The target is a bacterial D-fructose-6-phosphate amidotransferase, possibly just one domain of it.

Target sequence: MAVYSISSINVKDWDKYREYMELVPAIIEQYGGRYLVRGGEIIADNTNWGLNRIVILEFPTIEQMDAFRNSSEYAPVASIRHEAADTVGFTVSNNE

Starting nanobody, numbered sequentially along the chain: EVQLVESGGGLVQAGGSLRLSCVASGIIIKNRFMAWYRQPPGNERDWVATITRKNTYYADSVKGRFTVSRDNAKNTLYLQMNSLEPEDTATYYCWDFKLRIWGQGTLVTVSS

Modelled complex:
């Protein structure tokens, strides 16, 4: 039911990325999402993945997350992030 | 009352140029995050260009041909459109990210 987008974001241009950070929260909220983690300090890392800035978003359903990702409101904001950063991540559900 | 009023649309031959204007009233546009969108006939609104405090961003389909800018003294957002193609035919809208408001649009028709 609920879904989680988990991202490691390697910020290349902080001036652009800060502009992205100003715009995106309102759009996430519009589609029912919320931040669980927004760039908090990585306290422990026992991986070899080269983790960077961590963002975890929760959406109540995959349909709402997809609506957010495909929205015309998000398109210009996504473009800012793509110019500012390299992102790797995945999406999981809260159900086994 | 805040209003955005687009103008400058019209009929132009392919390869031509137009400059669209979006005059704002009721707000000062300096440093605001604003965008141009367009709605082709029979299609959904597509993002075109964004201007932020320090930067501009463009959809891939218009990069190198369109330029977004603003004149703070005139409280006006511009879209300079060069090398126009028939696929650029659309109603163009100005958008403010904070207030989430549209103008009424200005029609651009590019003939081949």
């Amino acid at each position: 039911m609920a879904v989680y987008s988990i991202s490691s974001i390697n910020v290349k241009d902080w001036d652009k990325y800060r502009e992205y950070m100003e715009l995106v929260p309102a759009i996430i909220e519009q589609y029912g999402g919320r931040y669980l983690v927004r760039g908090g300090e990585i306290i422990a890392d026992n991986t070899n993945w080269g983790l960077n800035r961590i963002v975890i978003l929760e959406f109540p359903t995959i349909e709402q997350m997809d609506a957010f990702r495909n929205s015309s409101e998000y398109a210009p904001v996504a473009s800012i992030r793509h110019e500012a950063a390299d992102t790797v991540g995945f999406t999981v559900s809260n159900n086994e | 009352e805040v209003q955005l009023v687009e103008s400058g649309g019209g009929l132009v031959q392919a390869g031509g140029s137009l400059r669209l204007s979006c005059v704002a009233s009721g707000i000062i546009i300096k440093n605001r995050f604003m965008a141009w969108y367009r709605q082709p006939p029979g299609n959904e609104r597509d993002w075109v260009a964004t201007i932020t405090r320090k930067n501009t961003y463009y959809a891939d389909s218009v990069k190198g041909r369109f330029t977004v800018s603003r004149d703070n003294a005139k409280n006006t957002l511009y879209l300079q459109m060069n090398s126009l193609e028939p696929e650029d035919t659309a109603t163009y809208y100005c958008w403010d990210f904070k207030l989430r408001i549209w103008g009424q649009g200005t029609l651009v028709t590019v003939s081949s």

Nothing here has been measured: every structure and every effect on binding is a model's prediction.

With the first mutation, T52D, predicted binding suffers badly. In the starting design, our initial reference, Thr52 of CDR2 rests against the target's Glu19 and hydrogen-bonds to it. The mutant has no reliable binding pose, plausibly because aspartate puts one negative charge beside another.

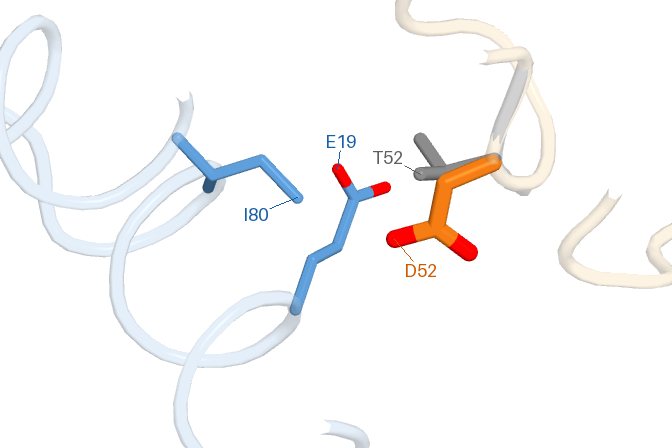
T52D laid onto the earlier design's pose near Glu19 and Ile80, with the old side chain gray, the new one orange and target residues blue. These views use one predicted model apiece and draw its polar contacts as dashes; the discussion ignores those that don't recur across predictions.

The predicted affinity conferred by Y57K trails far behind the reference's. Tyr57, also in CDR2, lies against the target's Lys16, Ile80 and Glu83 and hydrogen-bonds to Glu19. With lysine, the model cannot place the binder convincingly. A flexible, charged chain seems a poor substitute for a flat ring tipped with a hydroxyl.

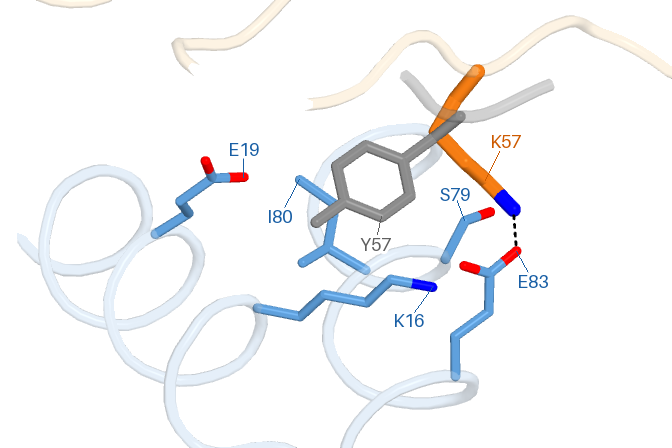
Y57K with the target's Lys16, Glu19, Ser79, Ile80 and Glu83.

As far as modelled binding goes, the pair Y58E and F97L is about neutral. Tyr58 only grazes the target's Ser79, and glutamate makes no lasting contact. In CDR3, Phe97 sits against the target's Leu23 and Pro76, while leucine keeps only Leu23. The binder's Lys98 gains contact with Leu23 and a salt bridge to Glu22, which may offset that loss. The reference stays.

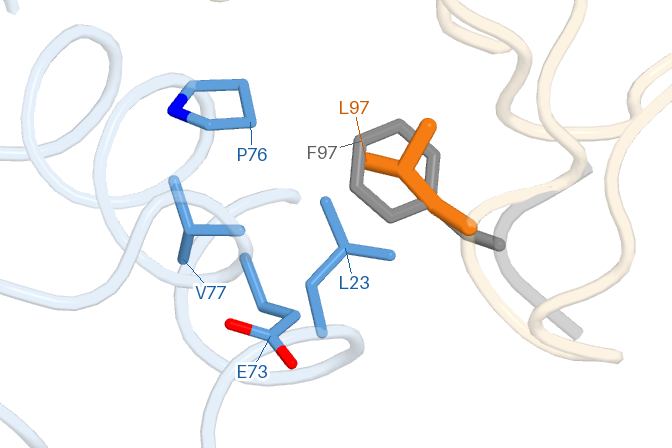
F97L with the target's Leu23, Glu73, Pro76 and Val77.

The next mutant carries T52I and F97T, and its predicted grip is greatly loosened. No dependable pose emerges. Isoleucine lacks the hydroxyl that Thr52 offers the target's Glu19, and threonine has much less surface than Phe97 to cover Leu23 and Pro76. Either change could be responsible.

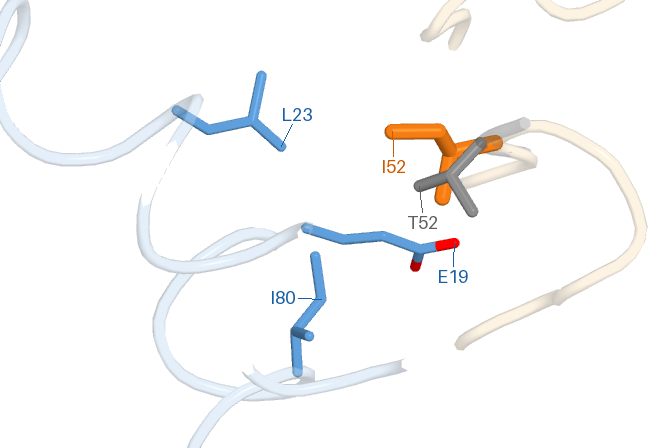
T52I with the target's Glu19, Leu23 and Ile80.

The R53Y mutant's affinity is estimated to be close to the reference's, and the mutation is not kept. Arg53 in CDR2 forms a salt bridge with the target's Glu22, whereas tyrosine just brushes Glu19. The salt bridge appears dispensable here, perhaps because water competes for both charges.

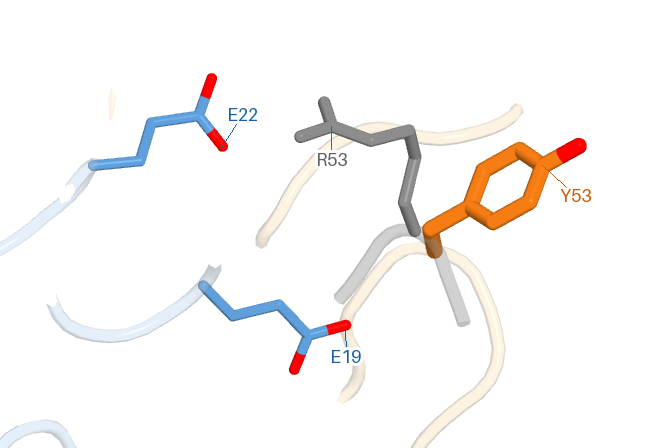
R53Y with the target's Glu19 and Glu22.

With Y57W, predicted binding falls sharply, and the model finds no pose it trusts. Tryptophan is aromatic, but it is bulkier than tyrosine and lacks the hydroxyl. It may neither fit against the target's Lys16 and Ile80 nor reproduce the hydrogen bond to Glu19.

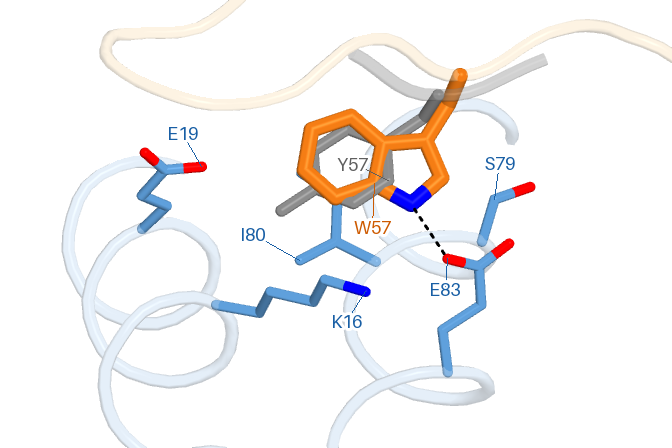
Y57W with the target's Lys16, Glu19, Ser79, Ile80 and Glu83.

The computed affinity of Y58F roughly equals that of the reference, which stays in place. The faint touch on the target's Ser79 disappears at no apparent cost. Although it neighbors the sensitive Tyr57, this binder position seems to contribute little.

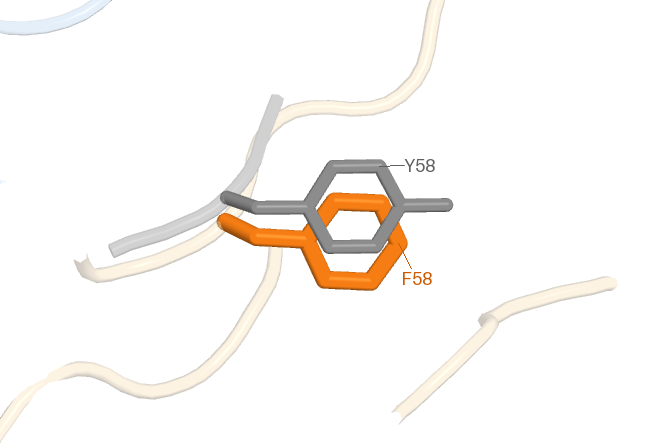
Y58F, with no target residue close enough to be drawn.

For modelled binding, Y57R is highly detrimental. Arginine could in principle pair with the target's Glu19 or Glu83, but no credible pose results. Like lysine, it would bring a positive charge near the target's Lys16. Together, the three substitutions suggest that this spot needs tyrosine's particular shape and hydrogen bond.

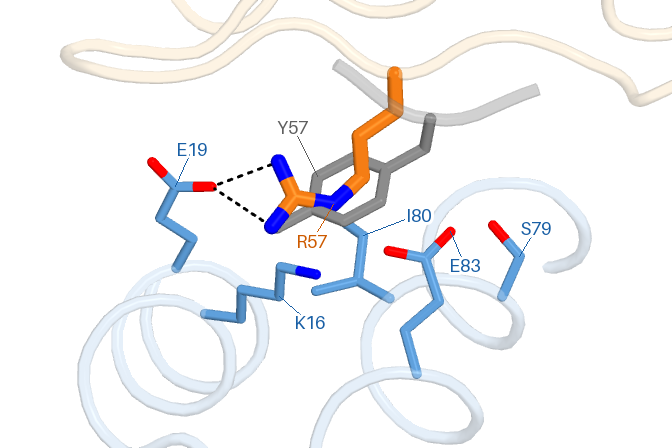
Y57R with the target's Lys16, Glu19, Ser79, Ile80 and Glu83.

The binder is next altered by I28T and F33Y, both in CDR1, and its predicted grip tightens. Position 28 makes no persistent target contact before or after. Tyr33 keeps phenylalanine's contacts with the target's Glu19 and Leu23 and adds a hydrogen bond to Glu22. That bond is the likelier explanation, though neither mutation is tested alone. Both carry forward into the new reference.

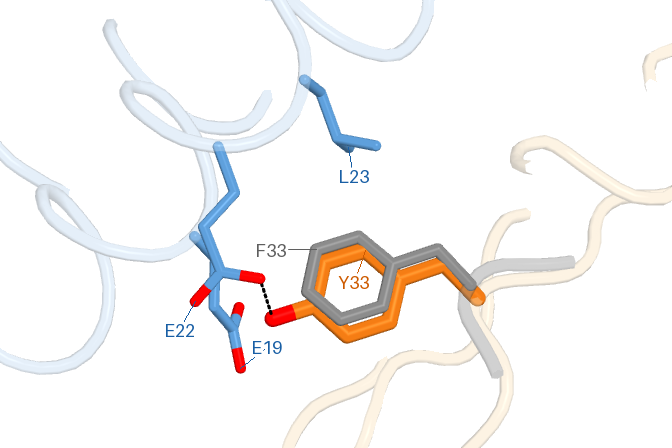
F33Y with the target's Glu19, Glu22 and Leu23.

The T52P mutant's affinity is estimated to be far lower than the new reference's, and its pose is unresolved. Proline removes the hydroxyl that bonds to the target's Glu19. It also constrains the backbone, which could distort the CDR2 loop around that glutamate.

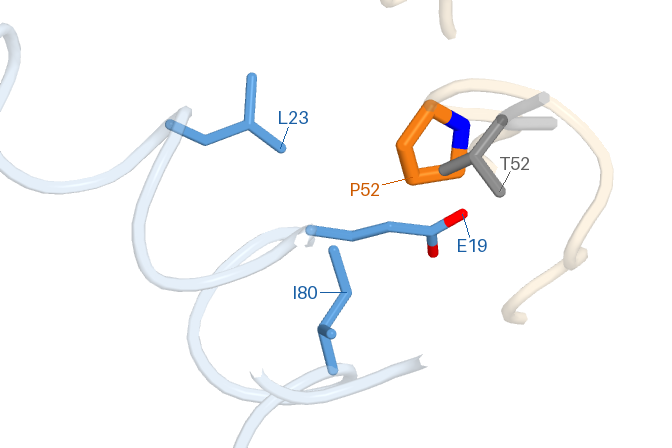
T52P with the target's Glu19, Leu23 and Ile80.

When T50I and R100V come together, predicted binding suffers heavily. Thr50 in CDR2 only skims the target's Pro76, and isoleucine presses against it. In CDR3, Arg100's hydrogen bond to the target's Gln30 gives way to valine's faint contact with Ala26 and Gln30.

Other contacts shift too. The binder's Trp95 reaches Glu73, and its Phe97 reaches Ile27 and Val77. In the framework, however, Tyr37 loses Pro76, and Trp47 loses Ala75 and Ser79. The binder seems to sit differently, but neither mutation can be singled out as the cause.

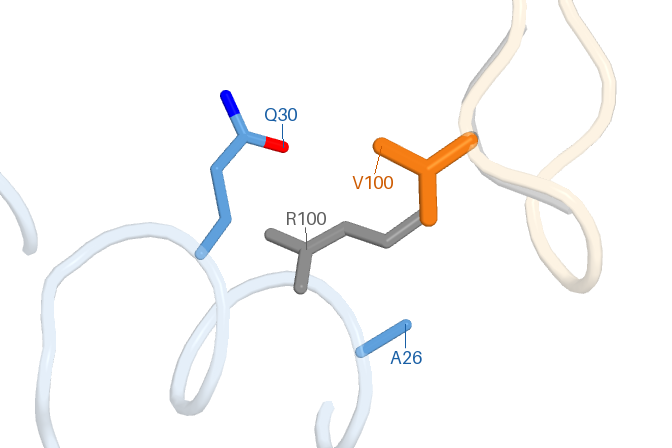
R100V with the target's Ala26 and Gln30, the old binder laid onto the new pose.

The predicted affinity conferred by T52G trails the reference's. Glycine gives up threonine's hydrogen bond and hardly contacts the target's Glu19. The binder's Lys54 gains a salt bridge to the target's Asp15, which apparently does not make up the difference in this design.

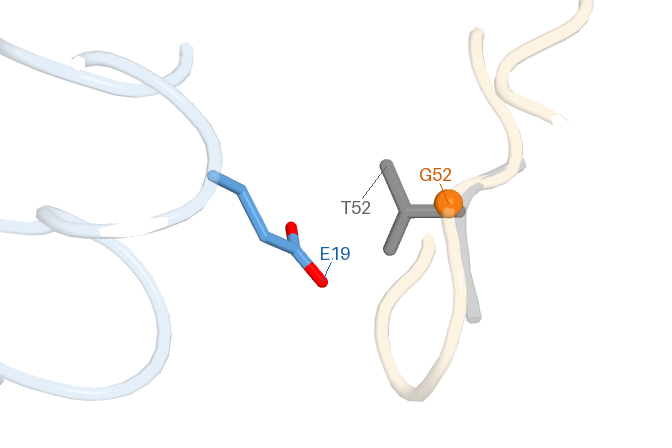
T52G with the target's Glu19.

As far as computed binding goes, F97Q is severely detrimental, leaving no well-defined pose. Phe97 covers the target's nonpolar Leu23 and Pro76, and glutamine brings a polar amide to that patch. Since the mutant containing Leu97 held up, hydrophobic character may matter more here than the ring itself.

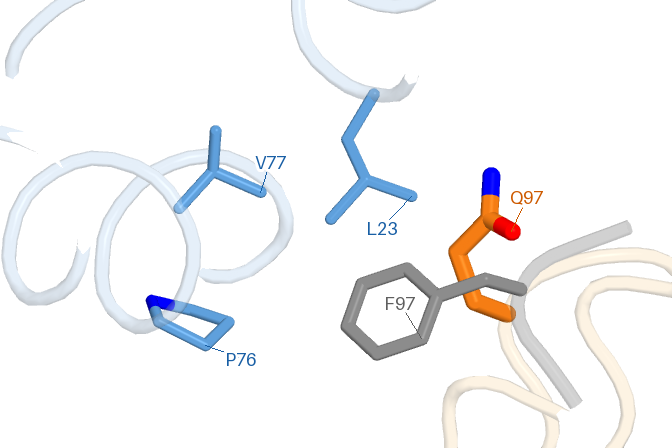
F97Q with the target's Leu23, Pro76 and Val77.

The binder is then altered by N55S and Y58V, and its modelled grip loosens greatly. Asn55 in CDR2 nestles against the target's Lys16 and Glu19 and hydrogen-bonds to Glu19, while the shorter serine scarcely reaches either. Val58 makes no lasting contact, and the binder's Tyr37 slips off Pro76. Position 58 has tolerated other changes, so suspicion falls on N55S, though this pair cannot prove it.

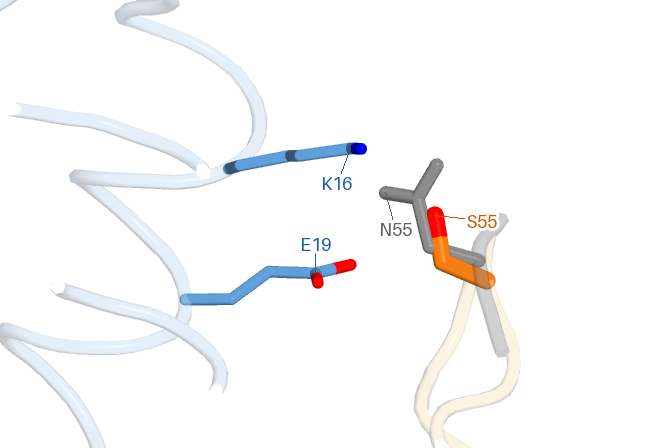
N55S with the target's Lys16 and Glu19.

The T52V mutant's affinity is estimated to be lower than the reference's. Valine has nearly threonine's shape and still leans on the target's Glu19, but it cannot hydrogen-bond. The binder's Asn55 also loses contact with Lys16. This suggests that a side chain filling this space does better with a hydroxyl for the glutamate.

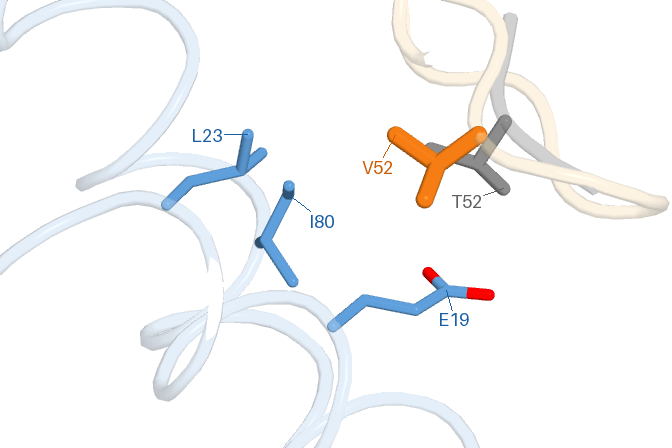
T52V with the target's Glu19, Leu23 and Ile80.

With N55Y and R100T, predicted binding drops steeply, and no trustworthy pose remains. Tyrosine may be too large for Asn55's place beside the target's Lys16 and Glu19, and threonine is probably too short to reach Gln30 as Arg100 does. Their effects cannot be separated.

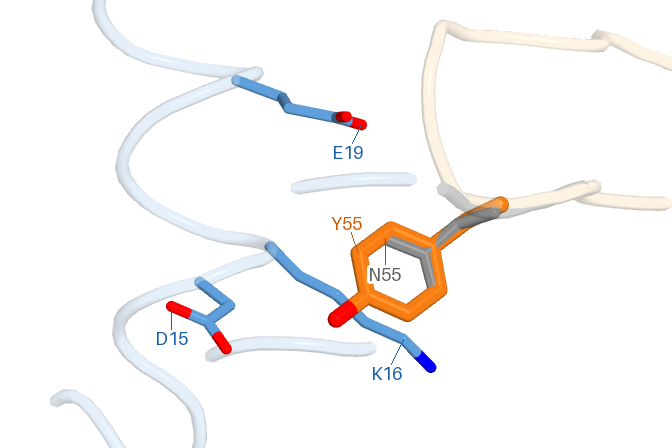
N55Y with the target's Asp15, Lys16 and Glu19.

The predicted affinity conferred by T50V far exceeds the reference's. Valine swaps threonine's hydroxyl for a methyl group, turning a glancing touch on the target's Pro76 into close contact. The binder's Phe97 also reaches Val77. A small hydrophobic side chain probably suits the nonpolar proline ring, and unlike in the mutant containing the larger Ile50, the framework contacts survive. This mutant becomes the reference.

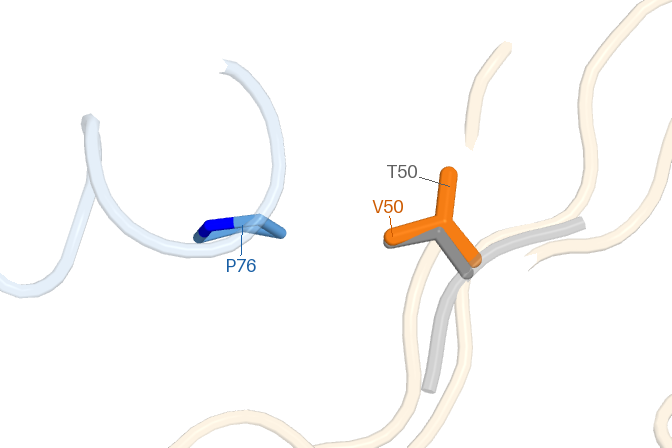
T50V with the target's Pro76.

T52G returns, now alongside Val50, and is beneficial for modelled binding. Again glycine loses the hydrogen bond and has little contact with the target's Glu19. This time, though, the binder's Arg53 gains a backbone hydrogen bond to Glu19 and settles against Glu22, while Tyr57 lets go of Glu83. Glycine may give the loop room to adjust in a way that pays off once Val50 is in place. The mutation is kept, a reminder that the same change can have opposite effects in two backgrounds.

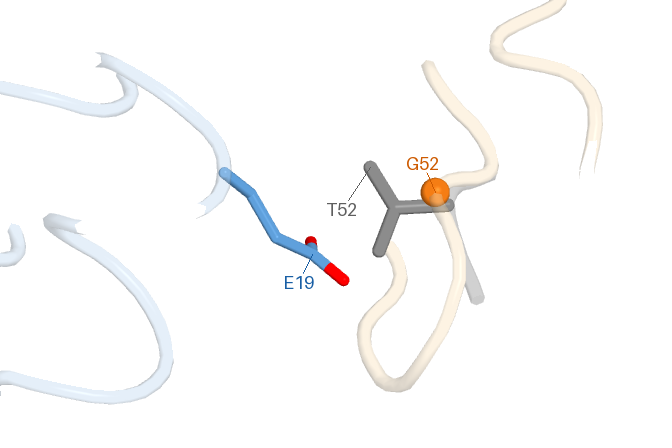
T52G in the Val50 background, with the target's Glu19.

That mutant is the best design overall. It carries I28T, F33Y, T50V and T52G, has a confidently modelled interface, and is predicted to bind far better than the starting nanobody.

Final sequence: EVQLVESGGGLVQAGGSLRLSCVASGITIKNRYMAWYRQPPGNERDWVAVIGRKNTYYADSVKGRFTVSRDNAKNTLYLQMNSLEPEDTATYYCWDFKLRIWGQGTLVTVSS

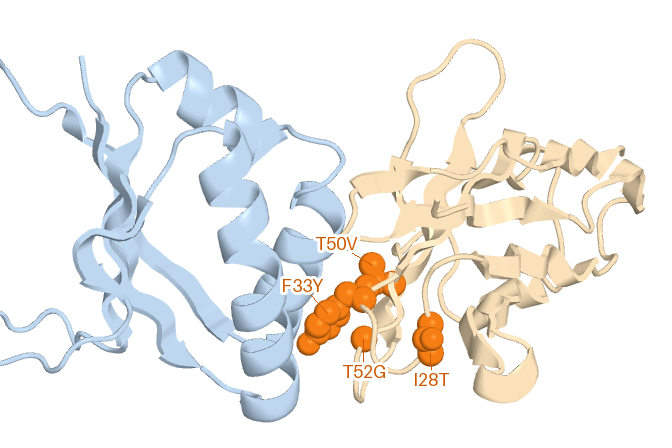
The final complex, with the target pale blue, the binder pale orange and side chains that differ from the start as orange spheres.

The predictions favor a binder that surrounds the target's helical Glu19 with hydrogen-bonding partners. In the final design, these are the binder's Asn55 and Tyr57 and the backbone of Arg53 and Lys54. Tyrosine is the only residue tried that works at 57, where it also covers the target's Lys16 and Ile80. Position 52 favors threonine when 50 is threonine, and glycine when 50 is valine. Tyrosine at 33 spans the target's Glu19 and Leu23 and offers a hydroxyl to Glu22.

Over the target's Leu23, Pro76 and Val77, the predictions favor hydrophobic side chains: a compact valine at 50 and a larger residue such as phenylalanine at 97. The framework's Tyr37 and Trp47, never mutated, hold the stretch from the target's Ser72 to Ser79, and the binder's Trp95 meets Glu73. Keeping Asn55, and Arg100 beside the target's Gln30, is prudent, although both were only changed in double mutants. The side chains at 53 and 58 look more forgiving.

The predictions argue against a negative charge, proline or a branched hydrophobic residue at 52, a positive charge or extra bulk at 57, and a polar side chain at 97.